Designing a minibinder against a DUF3783 domain-containing protein

The target, a DUF3783 domain-containing protein from Selenomonadaceae, or possibly one domain of it: MAKKAERVLLYQFPSKHLPAAEEALRTLGIRVELLPADAWREKIGYLLGLKGYRPAVPTDGVHFDFPHEVMLLENIKGKRLAKVLAALADAGVPRISYKSSVTPYNTLWTLRYLCEHMAHEHGAAAAAQADE

The starting binder, 64 residues long: DSEIDRDELEILMREIIHIFQFLIILFRNGGDPDFKKIKENVKELMEIIEEYRELRQRLMRRAQ

Structure prediction before any mutation:
Amino acid sequence: MAKKAERVLLYQFPSKHLPAAEEALRTLGIRVELLPADAWREKIGYLLGLKGYRPAVPTDGVHFDFPHEVMLLENIKGKRLAKVLAALADAGVPRISYKSSVTPYNTLWTLRYLCEHMAHEHGAAAAAQADE
Amino acid sequence: DSEIDRDELEILMREIIHIFQFLIILFRNGGDPDFKKIKENVKELMEIIEEYRELRQRLMRRAQ
């Protein structure tokens, strides 16, 4: 059976960590794509190149400020996922708090919506741990 | 390593949340109720929940 192509999309990684992250992923045979600063406008399906998605209409004067590294993982599961996370750590890449698998369900979301959703999930988890 | 296990767990939890939100939006907006597709999504959700449970159990054993 042909394996599904593994891909990682990186958004807003600082330039000092980006080469190490790219090299670690490429050494594992994973396709790496760097998302532009304005990618937050686009649906994830468009960013992946899926058919039927159109580019977002430009929105003058609108800015999205999400000052965190974001990583999307396509077709990376189980032990392969653990290998990816370990390789990034071994390369000295700081832990990425905002990681999500690409799913058929979130390809309809904009990258902004996904980022905001993950921020709410992250904040809810932190609050729950503090109450313990 | 337990830190890596926690990262995996977080990713699986997000997948679970995303599927639930898809289902909720489908029902709220009067979406097309293709029940065969709904059954397939629920089956996939159950598989991911089981993967989450197995990973969480592994993490709990390491904490002992």
């Amino acid at each position: 059976m042909a394996k599904k192509a593994e891909r990682v999309l990186l958004y807003q990684f600082p330039s000092k960590h980006l080469p190490a992250a790219e090299e670690a992923l490429r050494t594992l045979g994973i396709r790496v794509e760097l998302l532009p600063a304005d990618a937050w406008r686009e649906k994830i399906g468009y960013l992946l190149g899926l058919k039927g998605y159109r580019p977002a209409v430009p929105t003058d004067g609108v800015h999205f400020d999400f000052p965190h590294e974001v990583m999307l993982l396509e077709n990376i599961k189980g032990k392969r996922l653990a290998k990816v996370l370990a390789a990034l750590a071994d390369a000295g890449v700081p832990r990425i708090s905002y990681k999500s698998s690409v799913t058929p369900y979130n390809t309809l979301w904009t990258l902004r919506y996904l980022c905001e959703h993950m921020a709410h999930e992250h904040g809810a988890a932190a609050a729950a741990q503090a109450d313990e | 390593d337990s830190e890596i296990d926690r990262d995996e767990l977080e990713i699986l939890m997000r997948e679970i949340i995303h599927i639930f939100q898809f289902l909720i939006i489908l029902f709220r907006n009067g979406g097309d109720p293709d029940f065969k597709k709904i059954k397939e999504n629920v089956k996939e959700l159950m598989e991911i929940i089981e993967e989450y449970r197995e990973l969480r159990q592994r993490l709990m054993r390491r904490a002992q």

The binder laid its first helix across a site that ran from the target's hydrophobic Leu81, Ala82, Leu85 and Ala86, past the charged Arg95, Lys99 and Glu121, to a loop carrying Thr103, Pro104 and the adjoining Tyr105 and Asn106. All structures and outcomes here came from prediction rather than measurement, so real binding may differ.

1. The first design, E15Y, was predicted to bind worse than the start. The binder's Glu15 had rested against Ser101 and Thr103 of the target, whereas the tyrosine version could not be placed reliably. Perhaps a rigid ring was too bulky there, but the structure could not settle that. The starting design remained the current lead.

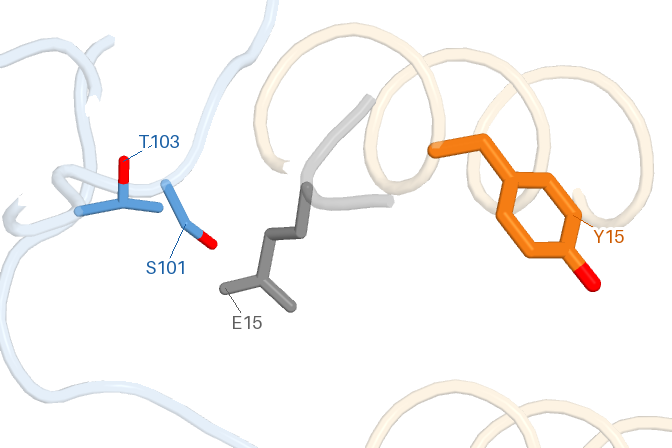
E15Y is overlaid on the earlier pose beside target Ser101 and Thr103, with the old side chain in gray, the new one in orange and the target's residues in blue. Each close-up shows one of several predicted models, with close polar atoms joined by dashes; the discussion ignores those that don't recur across predictions.

2. With E15T and H18Q together, predicted affinity increased. The binder's Thr15 kept only the contact with target Thr103. Like the histidine before it, Gln18 hydrogen-bonded to target Asn106 and touched Trp109, but it also bonded to Thr103. Elsewhere the binder gained packing against Leu85, Pro104 and Tyr105, and lost a contact with Glu121 and hydrogen bonds to Ser97 and His117. A flexible amide bridging two polar partners was a plausible cause, although neither replacement was tested alone. Both were carried forward.

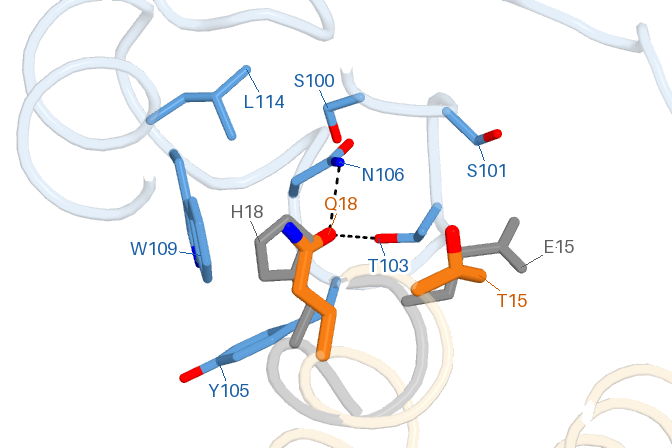
H18Q and E15T are shown with target residues including Ser101, Thr103, Asn106 and Trp109.

3. The pair T15K and F22Y ranked about level with the current lead. On the binder, Lys15 reached target Ser101 as well as Thr103, and Tyr22 lay against target Pro104 and Tyr105 just as phenylalanine had. Either both replacements mattered little here or their effects cancelled. The design was set aside.

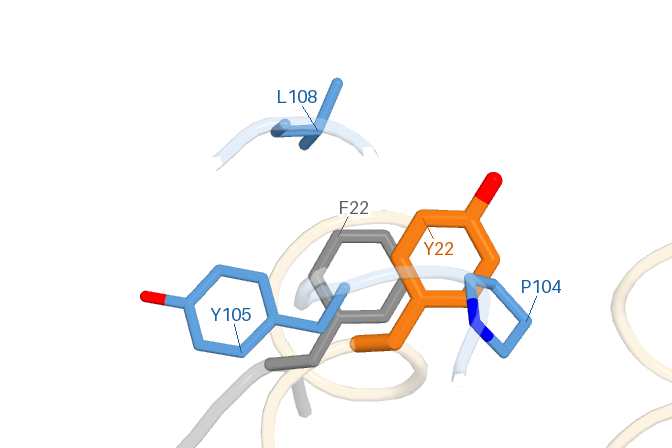
F22Y is shown beside target Pro104, Tyr105 and Leu108.

4. Next came Q21N, which was predicted to bind far more weakly. The binder's Gln21 had leaned on target Tyr105, and with asparagine no dependable arrangement of the complex emerged. Asparagine carries the same amide on a chain one carbon shorter, which suggested that reach mattered here. Gln21 stayed.

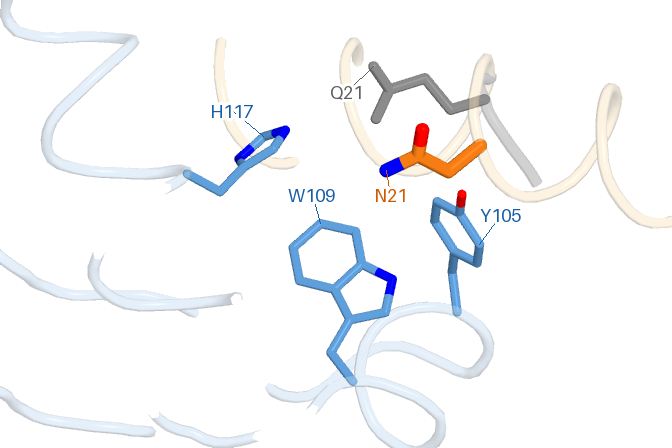
Q21N is overlaid on the earlier pose near target Tyr105, Trp109 and His117.

5. For I19L, the predicted effect was positive. In the current lead, Ile19 had no consistent partner on the target, while Leu19 just grazed target Pro104. Moving the branch away from the backbone may have suited both that surface and the binder's helix, since so light a contact hardly explained the gain. This design became the current lead.

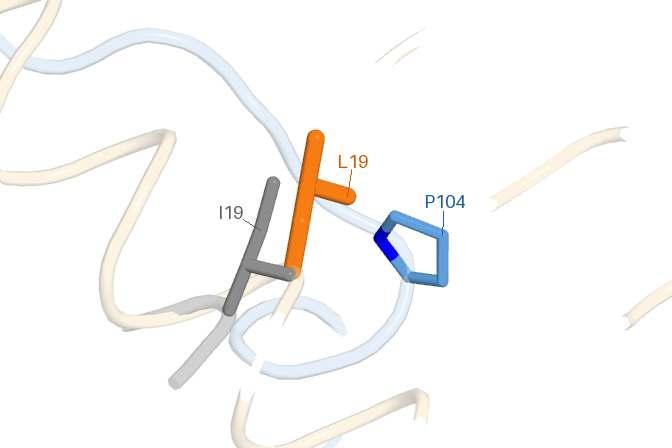
I19L is shown next to target Pro104.

6. The design with E10L and E44R ranked far lower. The binder's Glu10 had hydrogen-bonded to target His122, though close to the like charge of Glu121, whereas Leu10 merely brushed target Ser97. On the second helix, Glu44 had formed a salt bridge with target Lys77, and arginine put a positive charge there instead. Trading attraction for repulsion probably hurt, but its cost could not be separated from that of the lost hydrogen bond. A new salt bridge from binder Glu3 to target Arg95 did not rescue the pair, which was dropped.

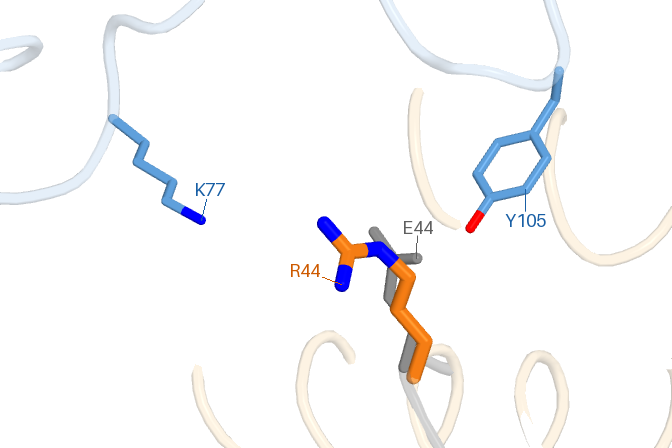
E44R is shown near target Lys77 and Tyr105, with the old binder overlaid on the new pose.

7. E54K left predicted affinity essentially unchanged. This too reversed a charge on the binder's second helix, but neither side chain held a lasting contact with the target, presumably why the sign mattered so little. The current lead kept Glu54.

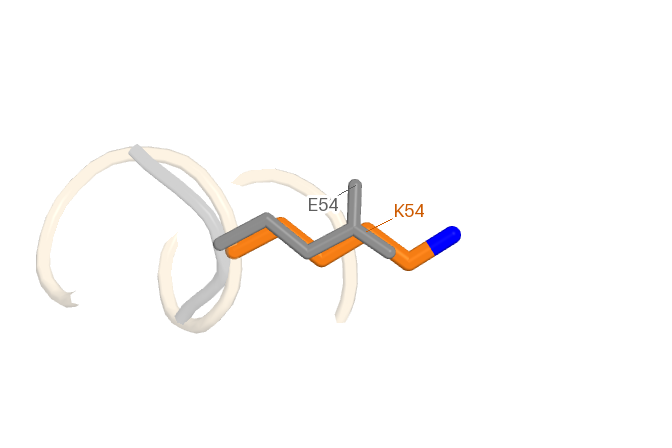
E54K is shown with no target residue close enough to be drawn.

8. With T15K alone, the binder was predicted to bind more tightly. Its Thr15 had touched only target Thr103, while Lys15 covered Ser101 too, and binder Glu3 gained a salt bridge to target Arg95. A long, flexible chain seemed to fit where tyrosine had not. The neutral result in design 3 might have reflected a cost of F22Y, although that design also lacked Leu19. Lys15 was carried forward.

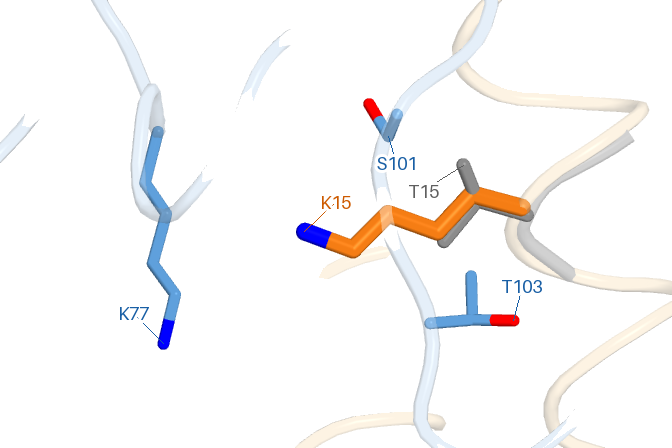
T15K is shown with target Lys77, Ser101 and Thr103.

9. The replacement I25Y made no appreciable difference to the ranking. The binder's Ile25 had sat against target Tyr105, and the larger ring extended to Leu108 as well. Contacts shifted elsewhere: target Arg95, for example, exchanged its salt bridge with binder Glu3 for one with Glu10, and binder Asp7 lost its packing against target Lys99. Gains and losses may have balanced, and Ile25 was retained.

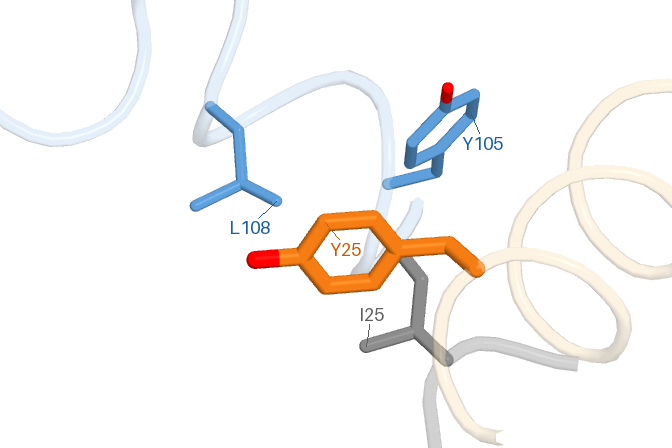
I25Y is shown beside target Tyr105 and Leu108.

10. When Q18L was combined with F22L, predicted affinity decreased sharply. The binder's Gln18 had hydrogen-bonded to target Thr103 and Asn106, and its Phe22 had covered target Pro104 and Tyr105. The new design had no trustworthy placement. Leucine offers neither side-chain hydrogen bonds nor a flat aromatic face, so either loss could have been responsible. Both replacements were discarded.

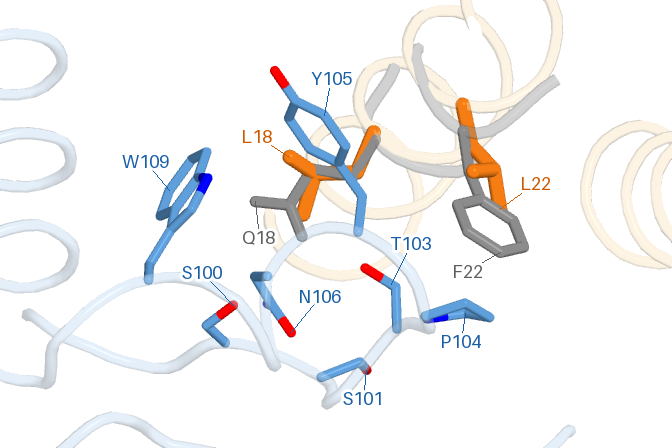
Q18L and F22L are shown with target residues including Thr103, Pro104, Tyr105 and Asn106.

11. R14G with I25M was predicted to bind about as well as the current lead. The binder's Arg14 had engaged the target through a hydrogen bond to the Lys99 backbone, packing against Met118 and a salt bridge with Glu121. Glycine gave up all of these, and binder Glu10 lost its bond to target His122. Met25 kept target Tyr105 and added Leu108, as tyrosine had done without net benefit. The contacts did not explain why so much loss was tolerated. Neither replacement was kept.

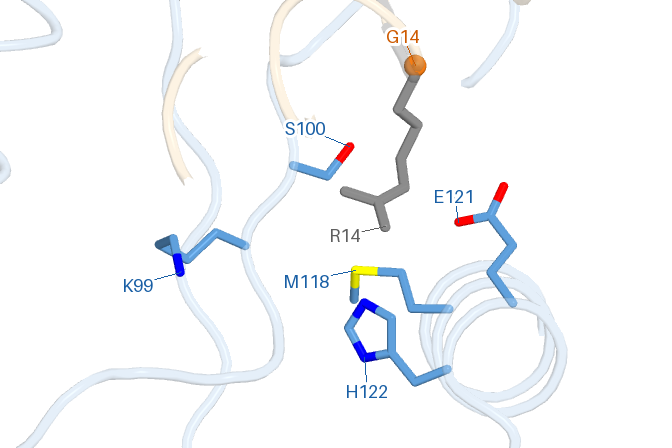
R14G is shown with target Lys99, Ser100, Met118, Glu121 and His122.

12. The design carrying E3Q and F27I ranked higher. The binder's Gln3 still lay against target Arg95 but no longer formed a salt bridge, and position 27 had no regular contact with the target before or after. The interface thus offered no clear reason for the gain, and neither replacement could be credited alone. Both entered the current lead.

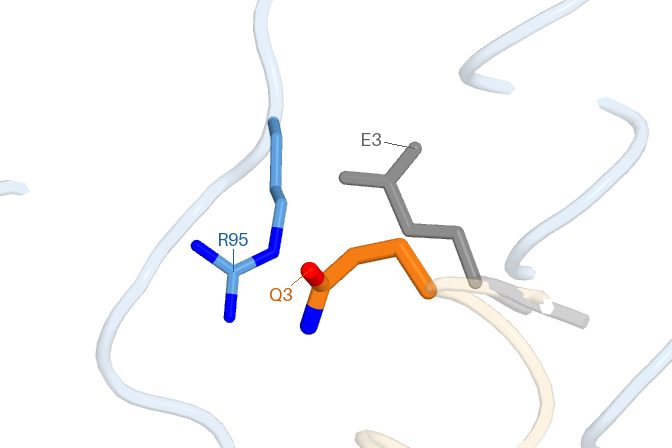
E3Q is shown beside target Arg95.

13. The predicted effect of E51D was neutral. On the binder's second helix, glutamate and aspartate alike only skimmed target Gly78, so shortening the chain while keeping its charge apparently changed little. Glu51 stayed.

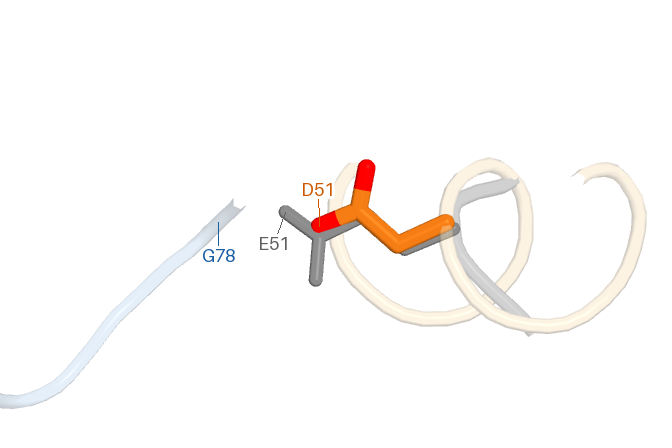
E51D is shown near target Gly78.

14. With R56K, the ranking held steady. One positive side chain replaced another on the binder's second helix, and neither engaged the target consistently. The replacement was not adopted.

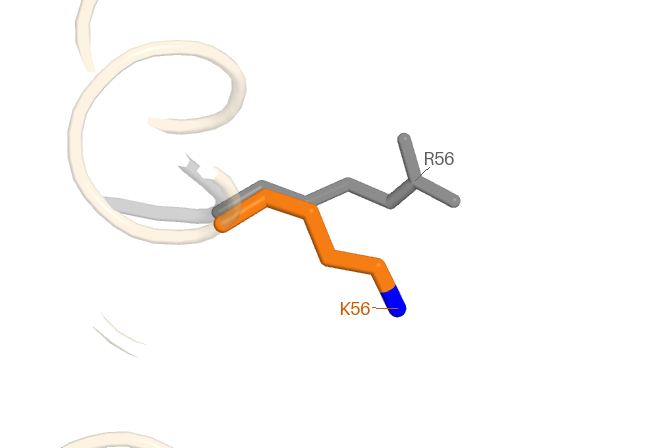
R56K is shown with no target residue near enough to appear.

15. I4Y and E10L together were predicted to bind worse. The binder's Ile4 had nestled against target Leu85 and Ala86, while Tyr4 met Ala89 and Arg95 instead. Leu10 again lacked the hydrogen bond to target His122, and new contacts from binder Glu51 to target Gly78 did not make up the difference. E10L had now appeared in two lower-ranked designs, which cast suspicion on it, but leaving the hydrophobic patch could also have been costly. The pair was rejected.

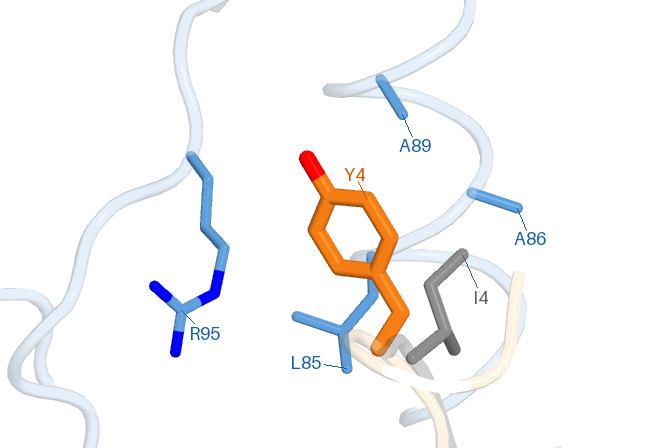
I4Y is shown with target Leu85, Ala86, Ala89 and Arg95.

16. After E8V and D34N, predicted affinity was much the same. The binder's Val8 touched target Leu81 and Ala82 as glutamate had, suggesting that this contact relied on carbon atoms more than charge. Position 34, in the binder's loop, had no steady partner either way. Elsewhere the binder lost its salt bridge to Lys77 but gained a contact with Ala82 and a hydrogen bond to the Gly78 backbone. The current lead was unchanged.

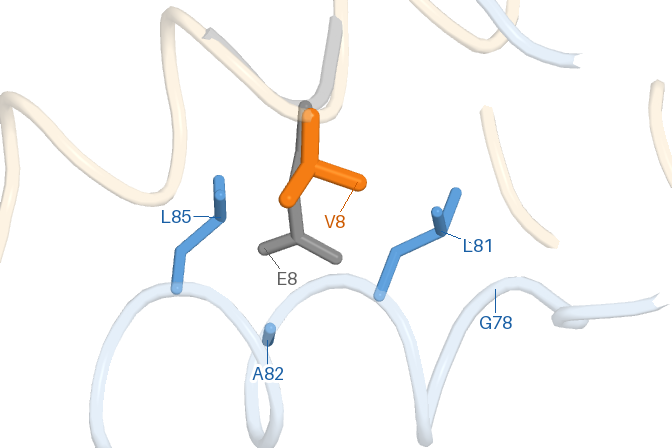
E8V is shown with target Gly78, Leu81, Ala82 and Leu85.

The best overall was design 12, which differed from the start by E3Q, E15K, H18Q, I19L and F27I. It ranked far higher than the start, and its interface was predicted with confidence.

Its sequence: DSQIDRDELEILMRKIIQLFQFLIILIRNGGDPDFKKIKENVKELMEIIEEYRELRQRLMRRAQ

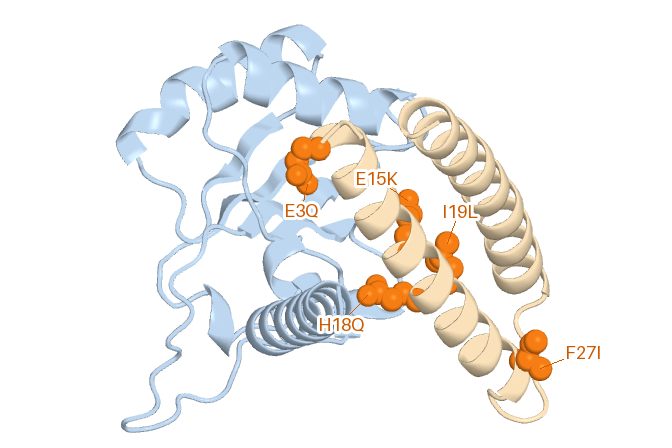
The whole final complex is shown with the target in pale blue, the binder in pale orange and the side chains that differ from the start as orange spheres.

So what did this target want from a binder? The predictions favored a helix closely fitted to the target's stretch from Ser101 to Asn106. On the binder, that meant a long, flexible lysine at 15, leucine at 19 beside target Pro104, and the full reach of glutamine at 21. A hydrogen-bonding glutamine at 18 and an aromatic ring at 22 also appeared favored, though on the evidence of paired replacements.

Around that core, the best model placed the binder's Ile4, Ile11 and Leu12 on the target's hydrophobic helix and Ile25 on Tyr105. Acidic binder residues supplied the polar anchors: Asp7 for target Arg95 and Lys99, Glu10 for His122 and Glu44 for Lys77. Binder Arg14 was well connected yet dispensable alongside I25M, and positions 8, 25, 34, 51, 54 and 56 tolerated what was tried. The predictions disfavored tyrosine at 15 and the shorter amide at 21. They also went against leucines at 18 and 22 together, and against leucine at 10 combined with either tyrosine at 4 or a positive charge facing target Lys77.